# Side-chain replacements in a minibinder against a VRR-NUC domain-containing protein

The target is a VRR-NUC domain-containing protein: MIFPEWLKIYGEKDYRNKKCPVEDAELVTFINQLKKMYPDSFGRLVLHVPNEGKRRAHEVNNLKKKGALNKGASDIIIPGNPSLVIEIKRRDHTLSEWEDGQLDYLEASKRAGCFVCVCLGWEAAMMAFNDWRATHYPLKKPHDKSIQIDSF

The starting binder is: SDEELDRLVDETAKESVDAHFRFLRAVGKHEADPGDEDAKAAEEKAFRENEQAWAKFGVYLQALVEREAQ

This is the structural model for those sequences.
């Protein structure tokens, strides 16, 4: 996958490991970390698109037609000013599939003013979140005694 | 108050998400038919509504973040 120049990437593009966790595992881990660190704010407000298998086919099609369930919509949105939009991929991004419309969704979100990025694994997603939070919602003191998970 | 901040945060977060998706839908419709002046106007309106919803939500989100840090 060649990443467009306008798309900010967090993670190691050269990382290769066919046994690295699947996207759903990365997403769950990231969400759990947010809820642990920010139970009353970001962990409460984070939106993630669940598996659509529980929805009726007619309902799903109707939502897609109205744009409410956009094809390729990112898995993670944290509402804000700007909102944070994360497309999470496996740490080894060559093992991840890109559905039609995912890049178009990210580009449209960037036009809407969102902080848009692709994150190669949950740790990369935490780095993106911390960059976004530090830029737009700075705190006078760290939320708790947590240490920055990764630095570039 | 804490209860009022929670209510305002929840309310404005929903408005912000709704405005975000309305704007994305308007962008898609205008891109599908670039000569459609009604689609262009709808996109411009949705953009302004999205900016307003962001600004409103951002104030309450900042207050919520500060409350949690205490």
């Amino acid at each position: 996958m060649i990443f467009p120049e306008w798309l900010k990437i967090y993670g190691e593009k050269d990382y290769r490991n066919k046994k690295c966790p699947v996207e759903d595992a990365e997403l769950v881990t990231f969400i759990n970390q947010l809820k642990k660190m920010y139970p009353d704010s970001f962990g409460r407000l984070v939106l993630h698109v669940p598996n659509e298998g529980k929805r009726r086919a007619h309902e799903v099609n109707n939502l897609k037609k109205k744009g409410a369930l956009n094809k390729g919509a990112s898995d993670i949105i944290i509402p804000g000013n700007p909102s944070l939009v994360i497309e999470i991929k496996r740490r080894d991004h060559t093992l991840s599939e890109w559905e039609d419309g995912q890049l178009d969704y990210l580009e449209a979100s960037k036009r809407a003013g969102c902080f848009v990025c692709v994150c190669l694994g949950w740790e990369a997603a935490m780095m993106a979140f911390n960059d976004w939070r530090a830029t737009h919602y700075p705190l006078k003191k760290p939320h708790d005694k947590s240490i920055q998970i990764d630095s570039f | 108050s804490d209860e009022e901040l929670d209510r305002l945060v929840d309310e404005t977060a929903k408005e912000s998400v709704d405005a975000h998706f309305r704007f994305l839908r308007a962008v898609g419709k205008h891109e599908a038919d670039p000569g459609d002046e009604d689609a262009k106007a709808a996109e411009e309106k949705a953009f302004r509504e999205n900016e307003q919803a962001w600004a409103k939500f951002g104030v309450y989100l900042q207050a919520l973040v500060e409350r949690e840090a205490q």

All structures and outcomes here come from computation, not laboratory measurement.

## F57->H

Binder F57 sits in helix 2, with unknown contacts because the starting design cannot be placed reliably on the target. What would you expect from F57->H?

Expect weaker binding, likely. The variant's placement is also uncertain, so contacts offer no explanation. The start remains the incumbent, the best design so far.

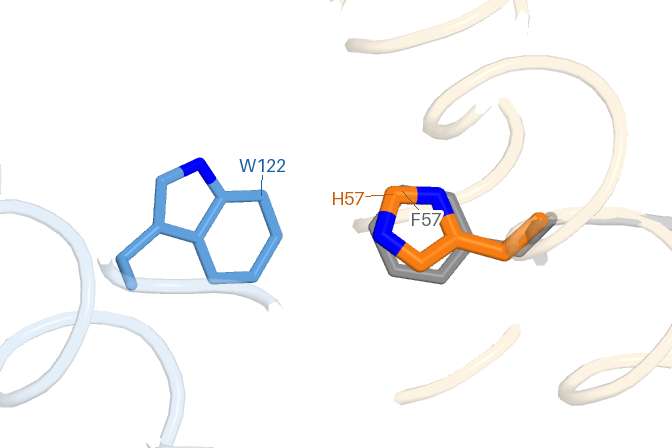
F57->H near target W122, with the old binder overlaid on the new pose, the old side chain gray, the new orange and target residues blue. Each close-up shows one of several predicted models, with close polar atoms joined by dashes; the description keeps to bonds found in a majority of the models.

## E51->Q

Binder E51, also in helix 2, likewise has no dependable contacts. How would E51->Q fare against the incumbent?

Likely better, and it becomes the incumbent. Q51 grazes target A112. Removing a charge beside that nonpolar residue may make the approach easier.

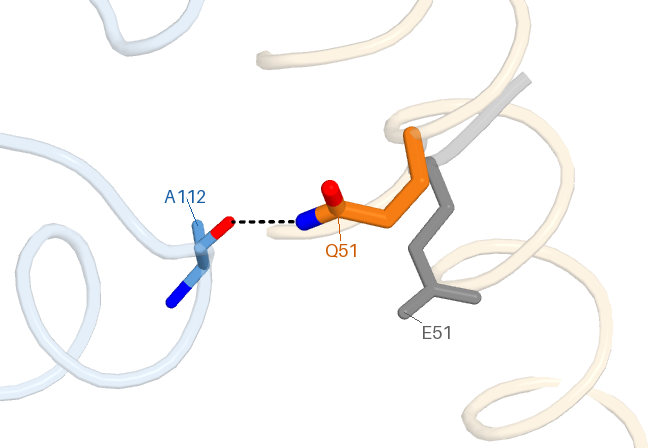
E51->Q beside target A112.

## W54->A

In helix 2, binder W54 lies against target N81, P82, A112, G113 and C114. Would W54->A strengthen the grip?

Yes, predicted binding strengthens greatly, and the replacement is kept. A54 touches only target N81, but binder D6 gains a backbone hydrogen bond with target R44, and binder F21 meets target I77. The bulky tryptophan probably keeps the rest of the binder from settling.

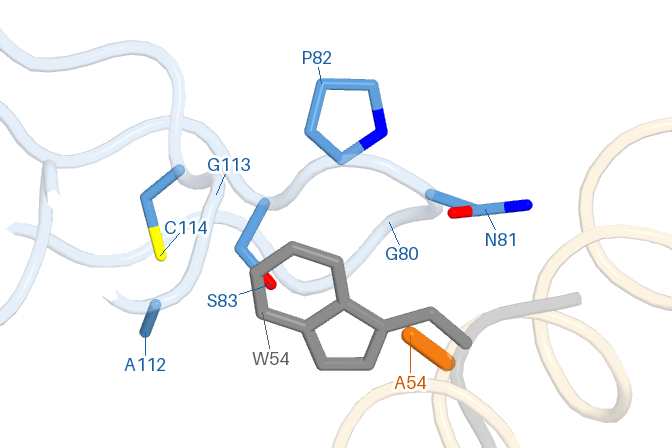
W54->A with target G80 to S83 and A112 to C114.

## E68->D

Binder E68, late in helix 2, touches target Y38, D40 and S41. It hydrogen-bonds to the backbone of the latter two and to the serine side chain, despite D40's like charge. What happens to binding with E68->D?

It likely drops sharply, so E68 stays. D68 keeps the same contacts, and binder Q62 gains a hydrogen bond to the target P138 backbone, so contacts do not explain the loss. Perhaps the shorter side chain reaches this loop only under strain.

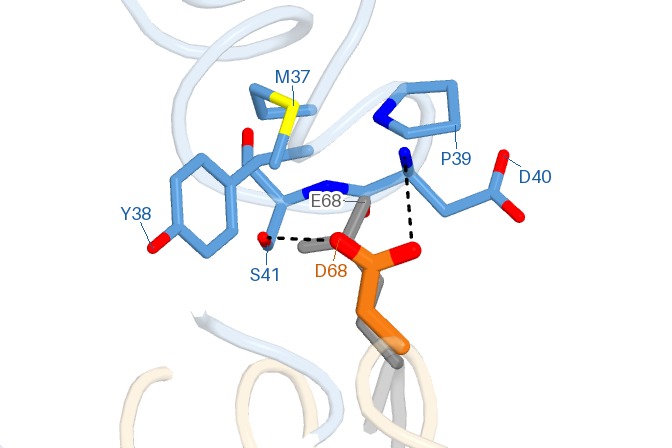
E68->D beside target M37 to S41.

## F47->M

Binder F47, in helix 2, brushes target R111 and A112. What's the verdict on F47->M?

Unfavourable, with weaker predicted binding, so the incumbent stands. M47 retains only a light touch on target R111. A flexible chain may fill this edge less well than a flat ring.

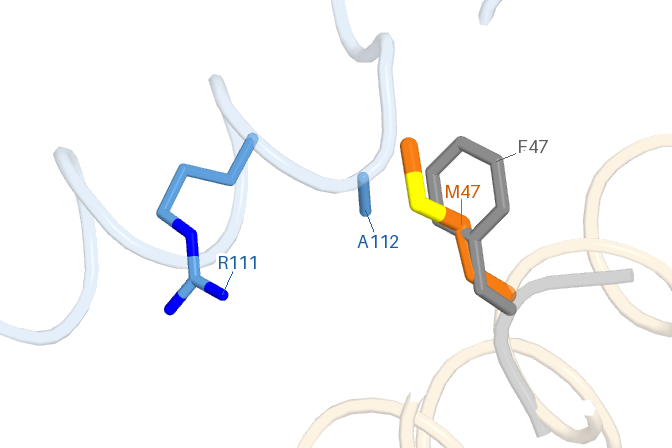
F47->M with target R111 and A112.

## E31->Y

Binder E31, in helix 1, forms a salt bridge with target R111. What would you expect if E31->Y were applied?

Expect weaker binding, and the variant is set aside. Y31 finds no lasting target contact, and losing the charge pair is the likely cost.

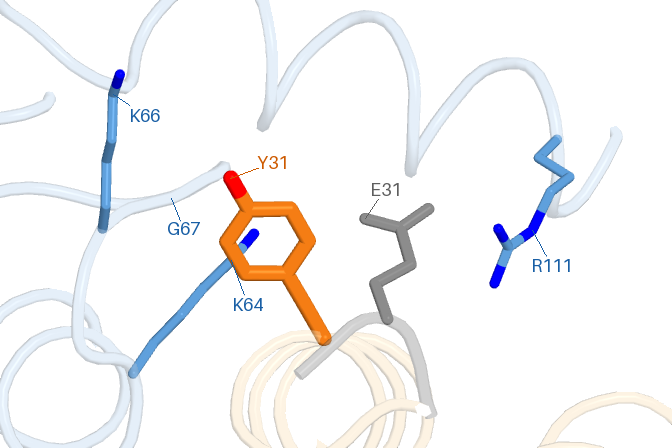
E31->Y with target K64, K66, G67 and R111.

## F47->Y

Binder F47 still skims target R111 and A112. Were the binder to carry F47->Y, how would it fare?

Likely on par with the incumbent, which stays. Y47 rests against target A112. Alongside the methionine result, this suggests that the aromatic ring is useful and the hydroxyl adds little.

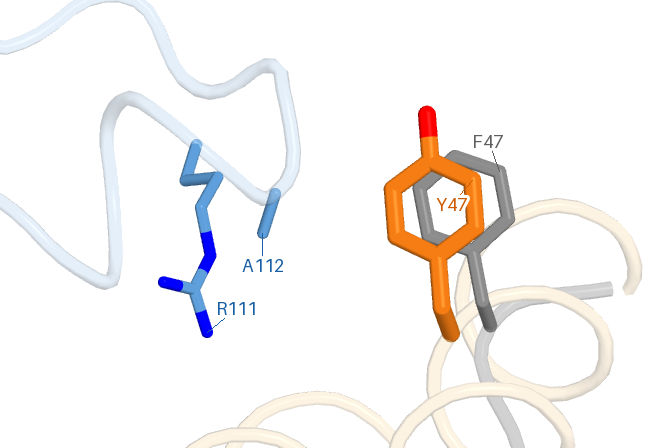
F47->Y with target R111 and A112.

## V65->I

Binder V65, in helix 2, sits against target F42. Would V65->I tighten the binder's hold?

No, predicted binding stays roughly where it was, and V65 remains. I65 reaches target Y137 as well as F42, while binder Q62 hydrogen-bonds to the target P138 backbone. Valine apparently covers this hydrophobic patch well enough.

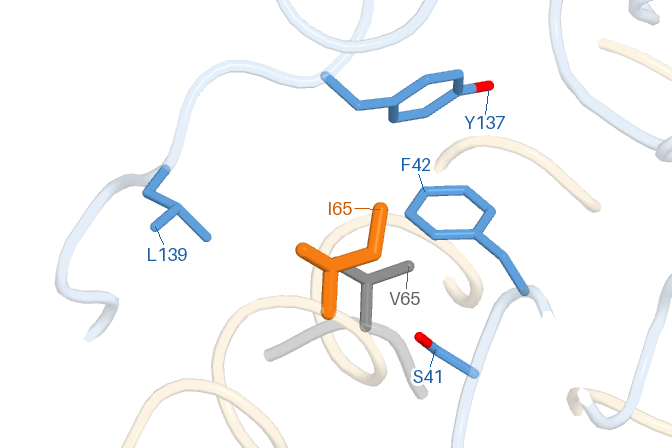
V65->I among target S41, F42, Y137 and L139.

## F57->H on the E51->Q/W54->A background

Binder F57 now lies on target loop residues P79 and G80. What happens to binding with F57->H in this setting?

It likely goes up, and this variant becomes the incumbent. H57 keeps both contacts and hydrogen-bonds to the target P79 backbone. Binder A13 gains contact with target P79, and binder F21 with target Y105. Meanwhile, binder D6 loses its backbone bond with target R44, and binder A54 leaves target N81.

A polar ring plausibly suits the loop's exposed backbone. The same replacement hurts in the starting design, so its benefit may depend on the seating that the earlier replacements allow.

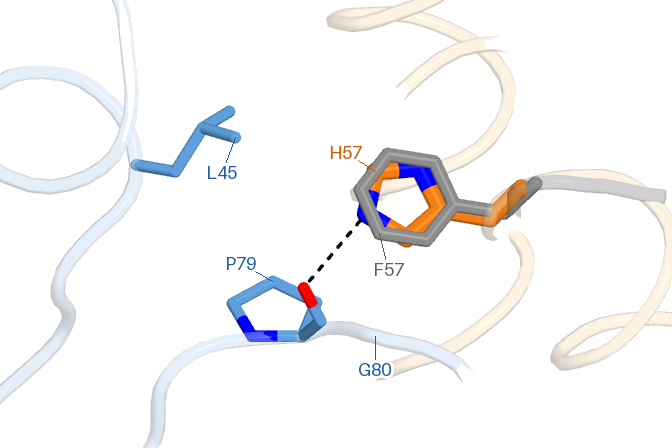
F57->H with target L45, P79 and G80.

## D10->E

Binder D10, in helix 1, makes a salt bridge with target R44. What's the verdict on D10->E?

Neutral: predicted binding is about the same, and D10 stays. E10 preserves the bridge, while the pose shifts and binder V9 loses target L45. The extra reach seems to offer no net advantage.

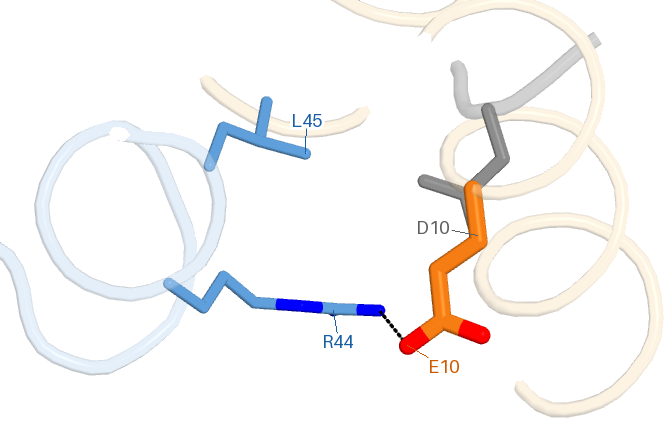
D10->E beside target R44 and L45.

## L24->Y

Binder L24, in helix 1, nestles against target Y105 and A108. What would you expect of L24->Y?

Expect stronger binding, probably, and the replacement is carried forward. Y24 keeps both partners, the pose shifts, and binder H20 now touches and hydrogen-bonds to target Y105. The larger ring may help indirectly, by reseating helix 1 against this target helix.

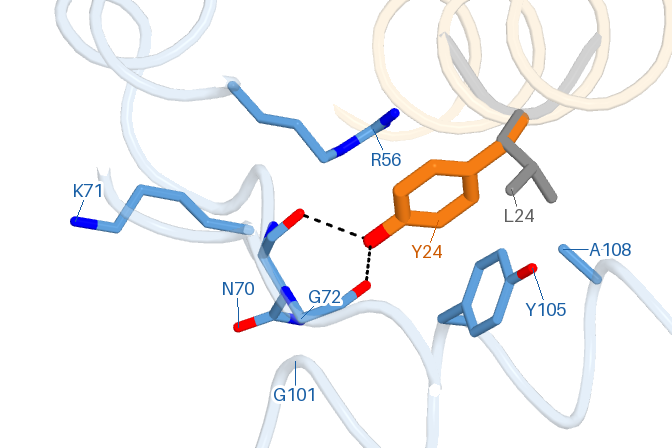
L24->Y with target N70, K71, Y105 and A108, the old binder overlaid on the new pose.

## A69->S

Binder A69, at the end of helix 2, contacts target L139. How would A69->S fare against the incumbent?

Likely on par, so it is not kept. S69 only grazes target L139. Binder F21 gains target A73, while binder Y24 meets target N70 and hydrogen-bonds to the target K71 backbone. These gains may offset a poorer match between serine and leucine.

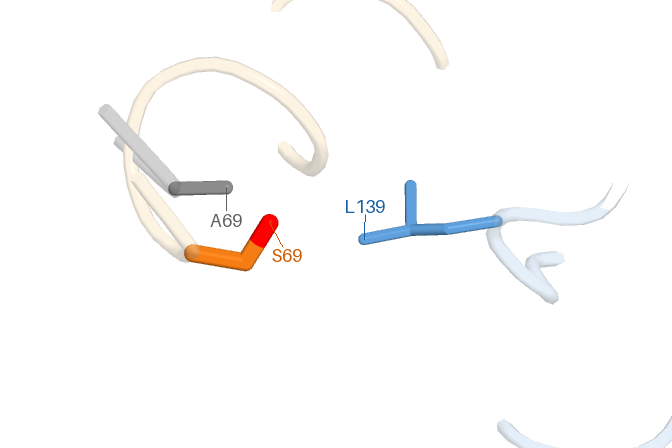
A69->S beside target L139.

## D10->E with Y24 in place

Binder D10 still pairs with the charge of target R44. Would D10->E strengthen the grip now?

No, modelled binding hardly moves, and D10 is retained. E10 has no persistent target contact this time, while binder L64 gains target D40. Glutamate is neutral in effect with or without the bridge, suggesting that this pair contributes little.

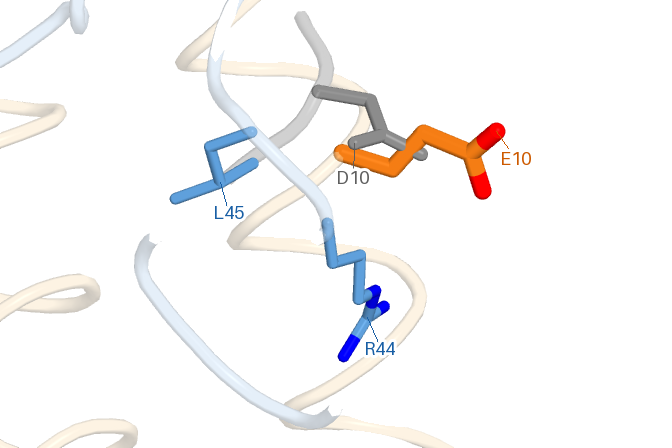
D10->E with target R44 and L45.

## A69->V

Binder A69 still rests on target L139. What happens to binding in the A69->V variant?

It likely stays put, as does the incumbent. V69 touches target L139 and H143, but binder E68 loses its packing against target S41. This position seems tolerant of small side chains.

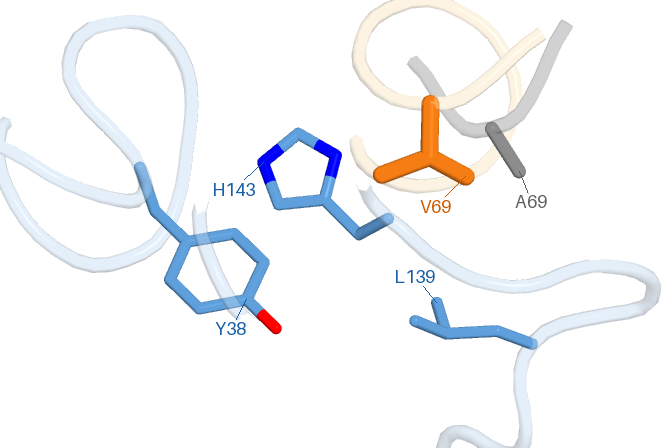
A69->V with target Y38, L139 and H143.

## Q62->W

Binder Q62, in helix 2, leans on target Y137. What's the verdict on Q62->W?

Neutral, with predicted binding essentially unchanged, so Q62 stays. W62 spreads over target Y137, K141 and P142. This stretch near the target's end may be too mobile to reward extra contact.

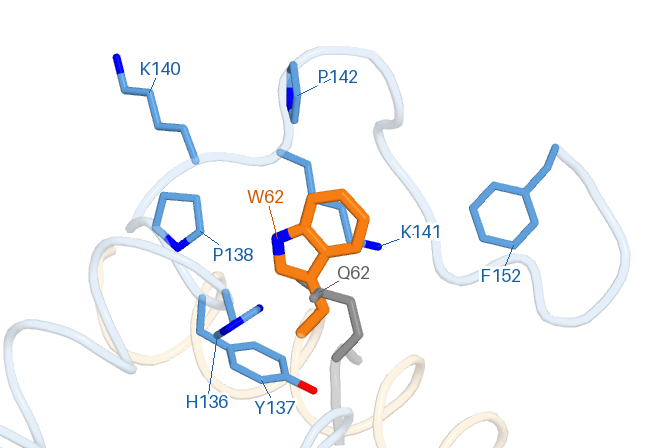
Q62->W with target H136 to P138, K140 to P142 and F152.

## R25->K

Binder R25, in helix 1, touches target V60 and lies near the like charge of target R56. What would you expect from R25->K?

Expect roughly unchanged binding, so R25 remains. K25 leaves both neighbours for target G67. Relief from repulsion may balance the lost packing.

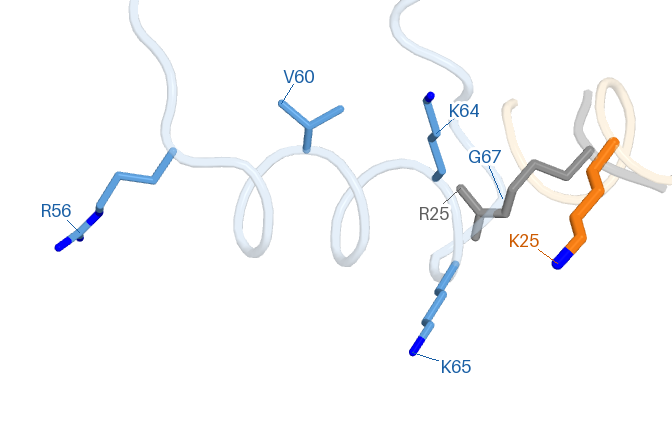
R25->K with target R56, V60, K64, K65 and G67.

## The resulting design

The overall best carries L24->Y/E51->Q/W54->A/F57->H. It is predicted to bind far better than the start, with a confidently modelled interface.

Its sequence is: SDEELDRLVDETAKESVDAHFRFYRAVGKHEADPGDEDAKAAEEKAFRENQQAAAKHGVYLQALVEREAQ

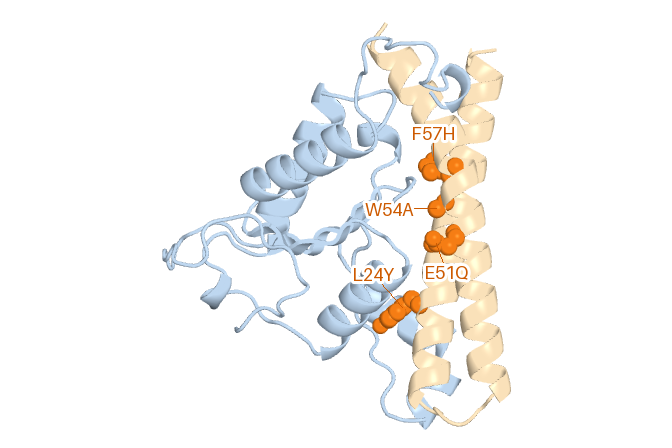
The whole final complex, with the target pale blue, the binder pale orange and side chains that differ from the start as orange spheres.

## What does this target want from a binder?

The predictions favor a largely hydrophobic face with well-placed polar groups. On helix 1, binder V9, A13 and V17 cover target L45, L47 and P79. Binder H20, F21 and Y24 gather their rings around target Y105, with tyrosine preferred to leucine at position 24.

On helix 2, they favor neutral glutamine at binder position 51 and small alanine at 54. With those in place, histidine at 57 can bond to the target P79 backbone. Binder L61 and V65 supply nonpolar cover for target F42, and position 68 calls for the longer glutamate against the target's Y38 to S41 loop.

Acidic binder residues meet the target's arginines: in the final model, D6 and D10 pair with target R44, and E43 with target R111. Binder E31, an earlier partner of that arginine, fares better than tyrosine.

The predictions argue against tryptophan at binder position 54, aspartate at 68 and methionine in place of the ring at 47. Larger side chains at 62, 65 and 69 add contacts without improving expected binding.